Scientist: The site on this YlxR family protein, from an Anaerolineae bacterium, is a helical surface where greasy side chains lie among charged and polar ones. How does a nanobody cover the first kind while satisfying the second?

Target sequence: MAKKKHIPQRTCIGCRTVKSKRDMIRIVRTPAQTLIIDSTGKANGRGVYVCTETQCLEKGLKKERLAQALKITPSDEVVAQLFRSVHDELSKA

Starting nanobody: QVQLVESGGGLVQAGGSLRLSCAASGSTSRILFMGWYRQAPGKQRELVAAILGSELVDYADSVKGRFTLSRDNAKNTVYLQMNSLKPEDTAVYYCNVISRRSYWGQGTQVTVSS

Computed backbone of the complex, before any changes:
Amino acid sequence: MAKKKHIPQRTCIGCRTVKSKRDMIRIVRTPAQTLIIDSTGKANGRGVYVCTETQCLEKGLKKERLAQALKITPSDEVVAQLFRSVHDELSKA
Amino acid sequence: QVQLVESGGGLVQAGGSLRLSCAASGSTSRILFMGWYRQAPGKQRELVAAILGSELVDYADSVKGRFTLSRDNAKNTVYLQMNSLKPEDTAVYYCNVISRRSYWGQGTQVTVSS
């Protein structure tokens, strides 16, 4: 019995290229219209992915890019909180 | 490994200014975030400001309009310009760098007298 190992791939909203999901963070718009980091993959809502690379994060975390990708116009406070959440997530080395 | 060298702290009168700097060396090619936290006696360490890449900066509400964070990516150095200082800004300020893991400076004391 042969199993083909599947490595999920997703499009990064920063660089707009397809890459391995394991090298990305998932940002989710919740039903309450907030933006969270989904480290479990189980959060309900519209999700997008961004590579953990400087150039990808710089582009992907901009208000306009998030608005397009998540179909929402986030407030400045929501974007600032997302920035802090990404910072906290990546500090868990 | 990443090594951090902080400088610029000290004693200043309220209303004055200080500029902190933090130079990162070593394995710096994948630095994502650079920034500053601070901790006053008996309080939790709090984020002051962080920069991602060259242009995405976030500030704590208590310092917006008074502090400016900037980054020289060629030198892997971050600067915190602190203007209109208040006694409540008194704290140990820690440089923080996130790459493959989080790195912290040893801290530099900022004391603002009335």

Colleague: All structures and outcomes here are computed, not measured, so real binding may differ. Numbering is sequential along each chain, not by an antibody scheme. At the start, the binder's Phe33, Ala50, Leu52 and Leu56 gather around the target's Phe83. The binder's Tyr37 and Asn96 hydrogen-bond to the target's His87, while CDR2 reaches the target's Glu58 and Arg84.

Scientist: What does I31R do in CDR1?

Colleague: It ranks lower than the starting design. The binder's Ile31 makes a backbone hydrogen bond to the target's Thr54, which arginine only grazes. Since that bond uses the main chain, the replacement may act by changing how the loop sits.

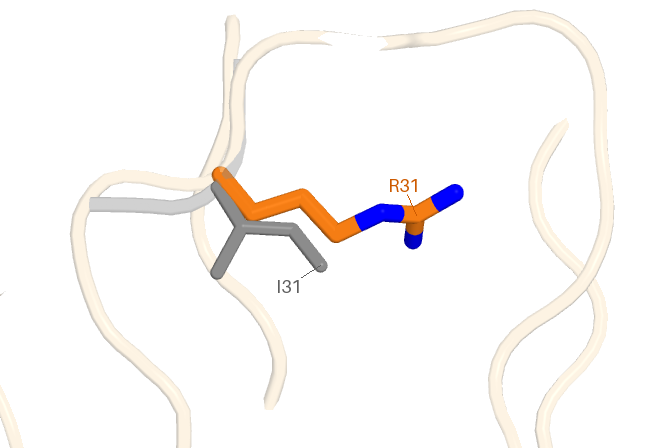
I31R, with no target residue near enough to draw; close-ups show the old side chain in gray, the new in orange and target residues in blue. Only one of the repeated predictions is pictured each time, with dashes for its possible hydrogen bonds; only those that persist from model to model count as bonds in the text.

Scientist: And F33R+I98L, in CDR1 and CDR3?

Colleague: That pair is predicted to bind far more weakly. The binder's Phe33 lies against the target's Phe83, Val86 and His87, and its Ile98 against the target's His87, Leu90 and Ser91. The variant cannot be placed reliably. A charge on this largely nonpolar patch is a plausible cause, but neither replacement is tested alone.

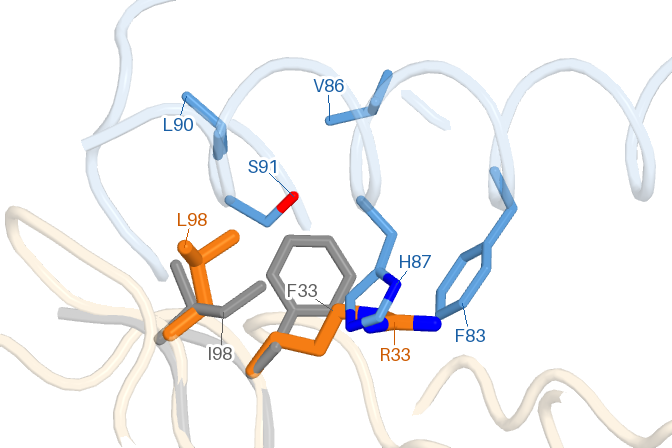
F33R+I98L laid onto the earlier pose, with the target's Phe83, Val86, His87, Leu90 and Ser91.

Scientist: What about E55T, removing a charge from CDR2?

Colleague: The ranking hardly moves. The binder's Glu55 forms a salt bridge with the target's Lys62 but sits near the like charge of the target's Glu58. Threonine gives up both and instead packs and hydrogen-bonds with that glutamate. Gain and loss may cancel, and the starting design remains the running best.

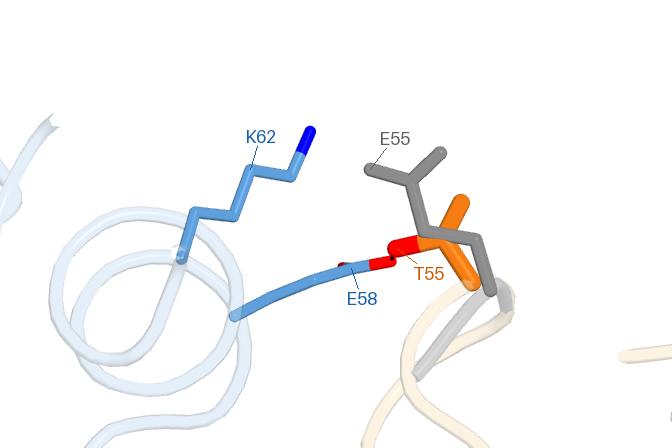
E55T with the target's Glu58 and Lys62.

Scientist: How does I31Q fare?

Colleague: It is computed to be unfavorable. Like arginine, glutamine loses the backbone bond to the target's Thr54. The shared loss suggests that branched isoleucine supports the loop better than these long, flexible side chains.

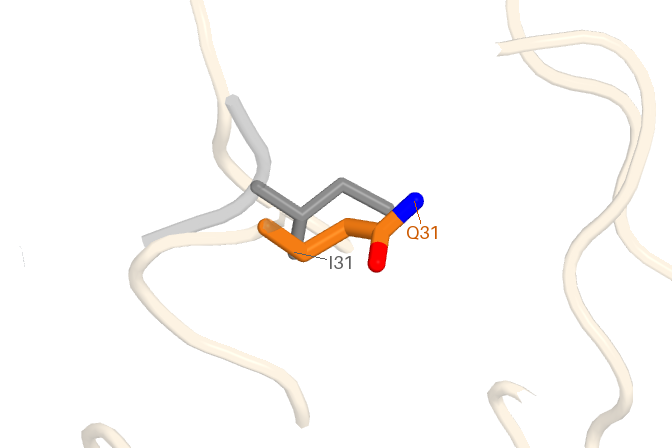
I31Q, with no target residue close enough to show.

Scientist: Suppose CDR2 takes G53V.

Colleague: It ranks far lower. The binder's Gly53 only brushes the target's Thr54 and Glu58, and with valine no dependable pose emerges. A branched side chain may crowd the helix or strain a turn that glycine adopts easily.

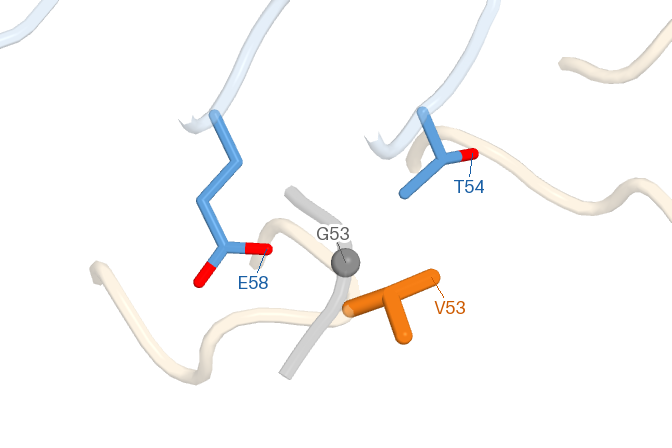
G53V with the target's Thr54 and Glu58.

Scientist: What happens with R100Y in CDR3?

Colleague: Predicted binding is about the same. Either side chain scarcely reaches the target's Ala93, so this position seems peripheral. Elsewhere, the binder's Arg30 gains a hydrogen bond to the backbone of the target's Thr52, while the salt bridge to the target's Lys62 disappears.

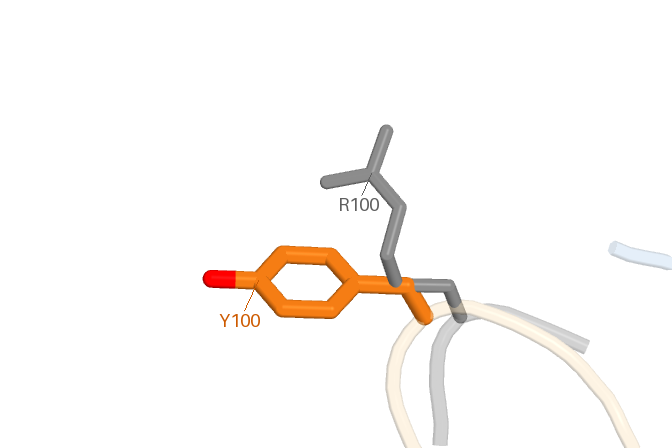
R100Y, with no target residue within drawing range.

Scientist: And a larger side chain in CDR2, with S54Y?

Colleague: This step ranks about level with the starting design, which stays the running best. The binder's Ser54 hydrogen-bonds to the target's Glu58 through both backbone and side chain. Tyrosine keeps only the backbone bond, and extra packing from CDR1 may compensate.

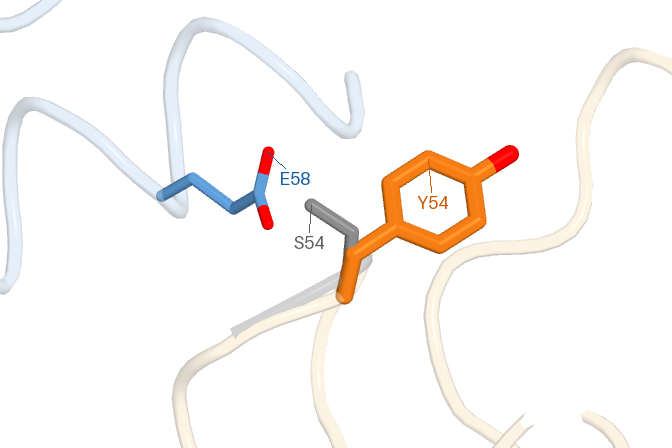
S54Y with the target's Glu58.

Scientist: What comes of L32K+S102T, in CDR1 and CDR3?

Colleague: The pair is predicted to bind more tightly and becomes the running best. The binder's Leu32 packs against the target's Glu53, Thr54 and Leu57, whereas lysine makes only glancing contacts. At binder position 102, threonine turns packing against the target's Ser91 into a hydrogen bond to its backbone. The new bond may help, as may a side chain at position 32 that tolerates water, but the credit cannot be divided.

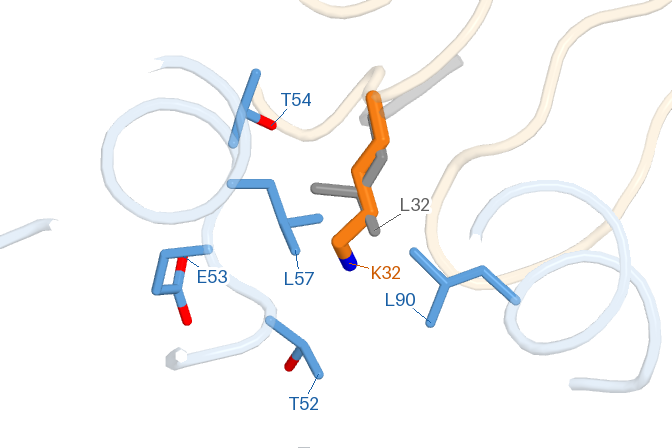
L32K with the target's Thr52, Glu53, Thr54, Leu57 and Leu90.

Scientist: On that background, what does L52I+D58T do in CDR2?

Colleague: It ranks lower. Isoleucine keeps the binder's Leu52 contacts with the target's Leu57 and Phe83, and adds the target's Glu58. Threonine drops the salt bridge from the binder's Asp58 to the target's Arg84, and the binder's Tyr59 and Thr102 also lose hydrogen bonds. With several changes at once, no single loss can be blamed.

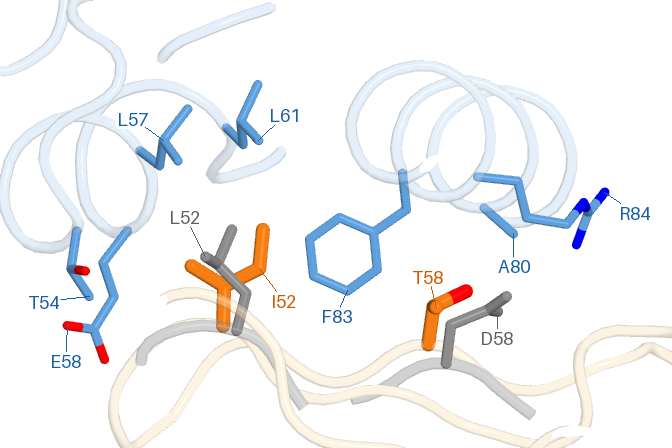
L52I+D58T with target residues including Leu57, Glu58, Phe83 and Arg84.

Scientist: How about L52Y+L56I, in the same loop?

Colleague: The combination is computed to be strongly unfavorable. Both binder leucines rest on the target's Phe83, with Leu56 also touching the target's Glu58 and Leu61. The variant has no trustworthy placement. Tyrosine may be too bulky, though isoleucine's different branching could also matter.

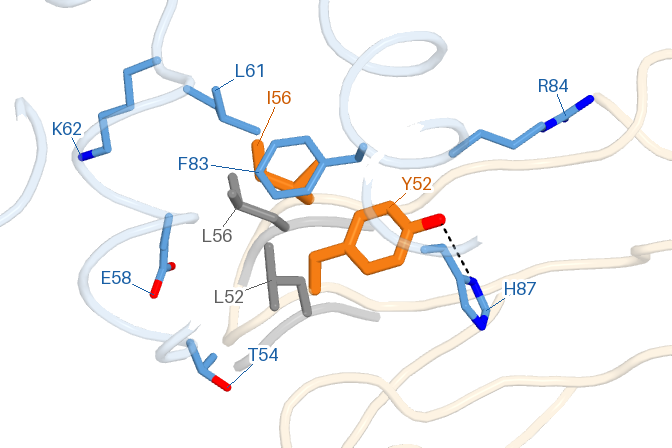
L52Y+L56I with target residues including Glu58, Leu61 and Phe83.

Scientist: And L52Q by itself?

Colleague: It is predicted to bind much more weakly. Leucine's packing against the target's Leu57 and Phe83 gives way to an uncertain pose. This isolates binder position 52 as sensitive. Glutamine may reach too far or place its amide badly, but no new contacts are available to tell.

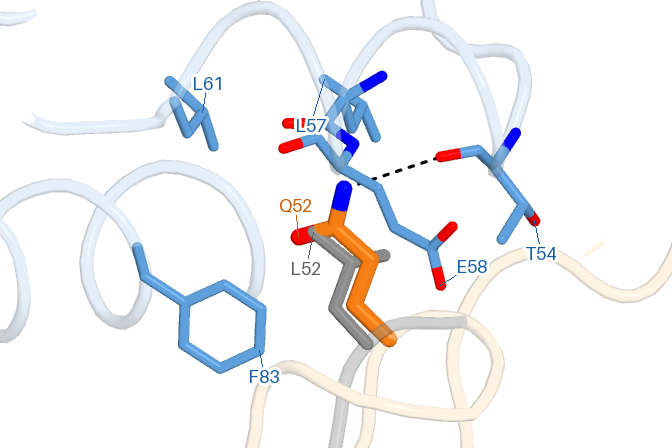
L52Q with the target's Thr54, Leu57, Glu58, Leu61 and Phe83.

Scientist: What is the outcome for L52K+L56P?

Colleague: It ranks far below the running best. Both leucines over the target's Phe83 are replaced, and the binder again finds no convincing position. Lysine could bury a charge, while proline removes a backbone hydrogen-bond donor and could distort CDR2. Either might be enough.

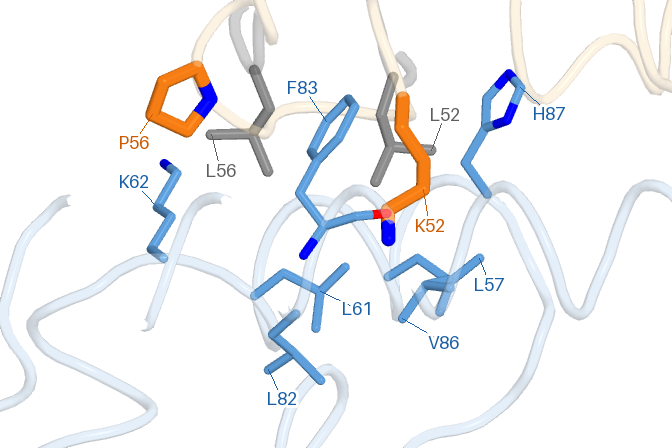
L52K+L56P laid onto the earlier pose, with target residues including Leu57, Leu61 and Phe83.

Scientist: F33Y adds just a hydroxyl in CDR1. What follows?

Colleague: The replacement is computed to be unfavorable. Tyrosine keeps phenylalanine's contacts, adds the target's Leu90 and hydrogen-bonds to the backbone of the target's Phe83 and His87. However, the binder's Ala50 loses touch with that Phe83. Accommodating the hydroxyl may cost more than its bonds return, since helical backbone groups usually have partners already.

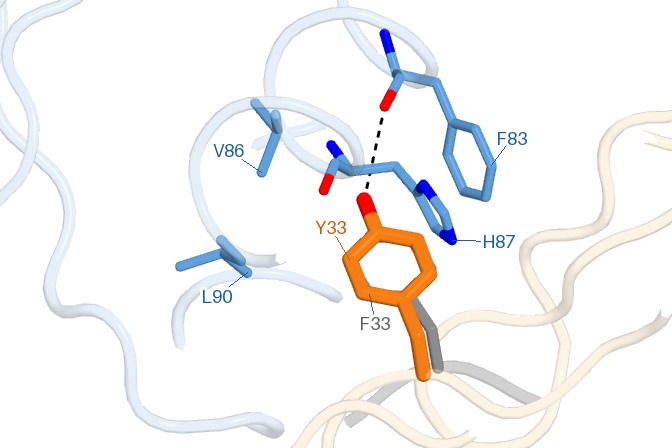
F33Y with the target's Phe83, Val86, His87 and Leu90.

Scientist: What about L56Y in CDR2?

Colleague: Weaker binding is predicted. The binder's Leu56 spans the target's Glu58, Leu61 and Phe83, but tyrosine touches only Phe83. The binder's Ser54 also loses its side-chain bond to that glutamate. The ring seems to fit between these helices less well than leucine.

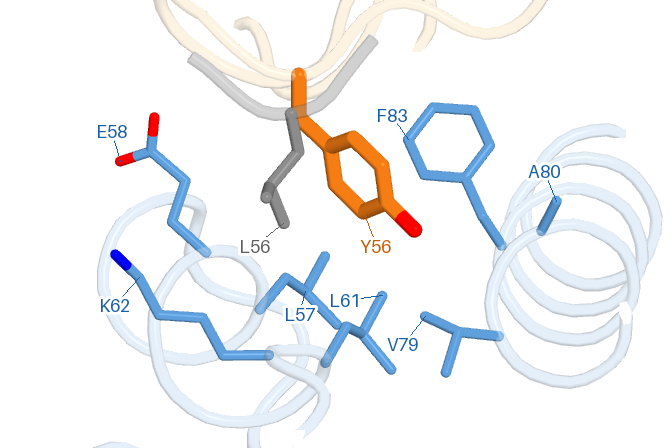
L56Y with target residues including Glu58, Leu61 and Phe83.

Scientist: And D58G, which removes a CDR2 side chain altogether?

Colleague: It ranks higher and becomes the running best. The binder's Asp58 packs against the target's Phe83 and pairs with the target's Arg84, while glycine makes almost no contact. The binder's framework Leu47 gains packing against the target's His87. The contacts don't fully explain the gain, though the freed space may let the framework settle closer. The salt bridge appears dispensable.

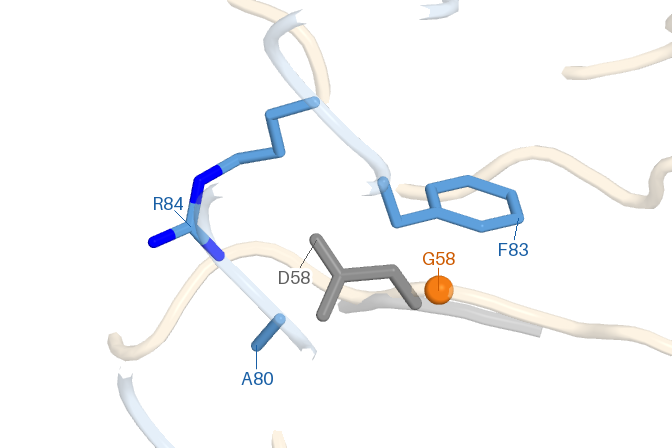
D58G with the target's Ala80, Phe83 and Arg84.

Scientist: From there, how does A50I+L56H in CDR2 fare?

Colleague: This step is predicted to bind more weakly. Isoleucine at binder position 50 adds the target's His87 to alanine's contact with the target's Phe83. Histidine, like tyrosine before it, loses the target's Glu58 and Leu61, and the binder's Ser54 and Glu55 lose their hydrogen bonds to that glutamate. The resemblance casts suspicion on the ring, without clearing isoleucine.

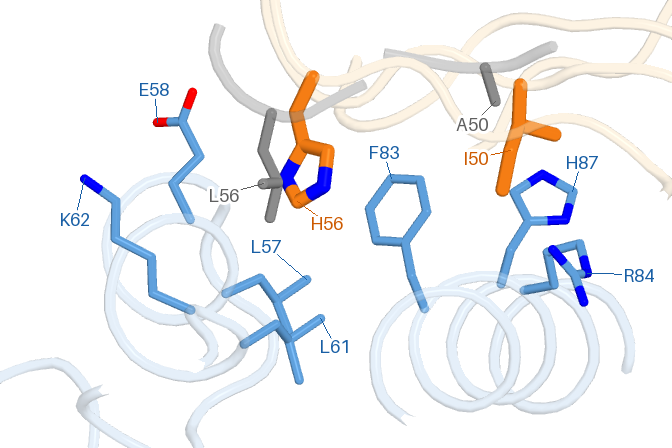
A50I+L56H with target residues including Glu58, Leu61, Phe83 and His87.

Scientist: What does L52N do?

Colleague: It is computed to be favorable and takes over as the running best. Asparagine keeps leucine's contacts with the target's Glu58 and Phe83 but leaves the target's Leu57. The pose shifts, and the binder's Phe33 moves off the target's His87 onto its Thr54 and Leu57. The binder's Lys32 also packs against that threonine, while its Ser54 and Glu55 lose backbone bonds to the target's Glu58. Asparagine is shorter than glutamine and may leave room for this rearrangement. Glutamine was tried before D58G, though, so the background could also matter.

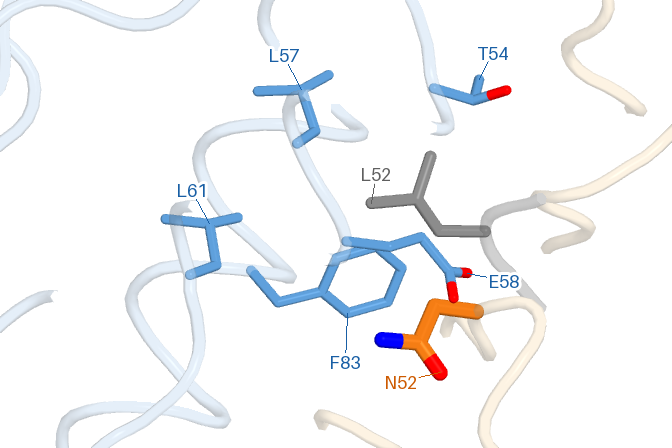
L52N with the target's Thr54, Leu57, Glu58, Leu61 and Phe83.

Scientist: And A50S+G53R, both in CDR2?

Colleague: Together they rank lower. Serine keeps alanine's packing and adds a hydrogen bond to the target's His87, while arginine keeps glycine's backbone bond to the target's Glu58. CDR1 gains contacts with the target's Thr52 and Thr54, but the binder's Phe33 and Tyr37 lose some packing. Those losses may outweigh the new bonds, and either replacement could be responsible.

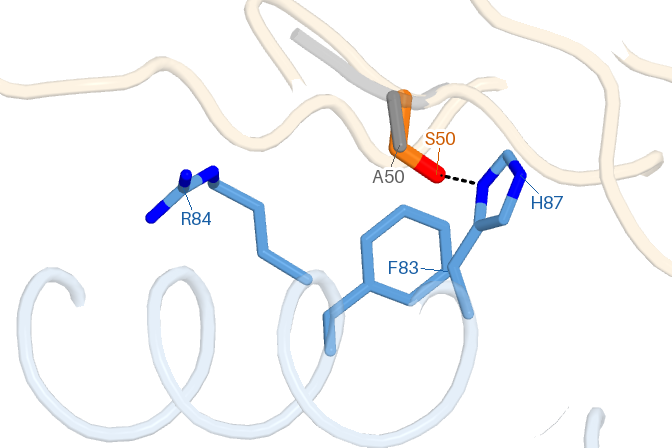
A50S with the target's Phe83, Arg84 and His87.

Scientist: Which design is best overall?

Colleague: The one carrying L32K+S102T+D58G+L52N. It ranks far higher than the starting design, and its predicted interface is confident.

Final nanobody: QVQLVESGGGLVQAGGSLRLSCAASGSTSRIKFMGWYRQAPGKQRELVAAINGSELVGYADSVKGRFTLSRDNAKNTVYLQMNSLKPEDTAVYYCNVISRRTYWGQGTQVTVSS

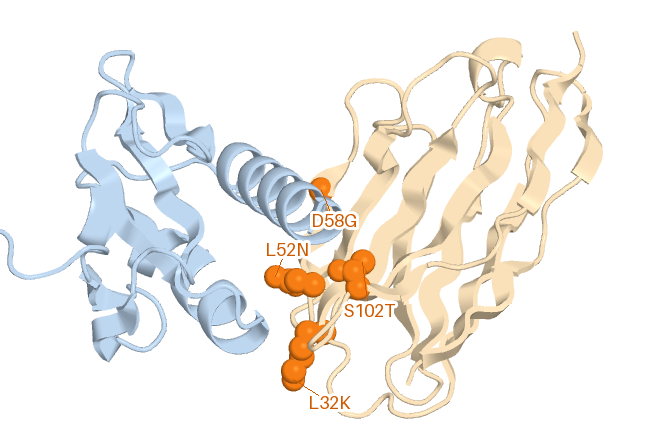
The whole final complex, with the target in pale blue, the binder in pale orange and side chains that differ from the start as orange spheres.

Scientist: So what does this target want from a binder?

Colleague: The predictions favor close packing around the target's Phe83, with phenylalanine at binder position 33, alanine at 50, compact asparagine at 52 and leucine at 56. They favor glycine at binder position 58, even at the price of a salt bridge, and keeping Ile31 and the pair Lys32 and Thr102.

Around that core, the binder's Gly53 and Ser54 offer hydrogen bonds to the target's Glu58. The binder's Tyr37, Leu47, Asn96 and Ile98 supply polar partners and nonpolar cover along the target's helix from Arg84 to Ser91, though none is tested alone.

On the binder, the predictions argue against long polar side chains at 31, tyrosine at 33, valine at 53 and rings at 56. Every variant with a longer or bulkier side chain than leucine at 52 also ranks far lower. An added hydrogen bond is no guarantee of tighter predicted binding when it disturbs the surrounding fit.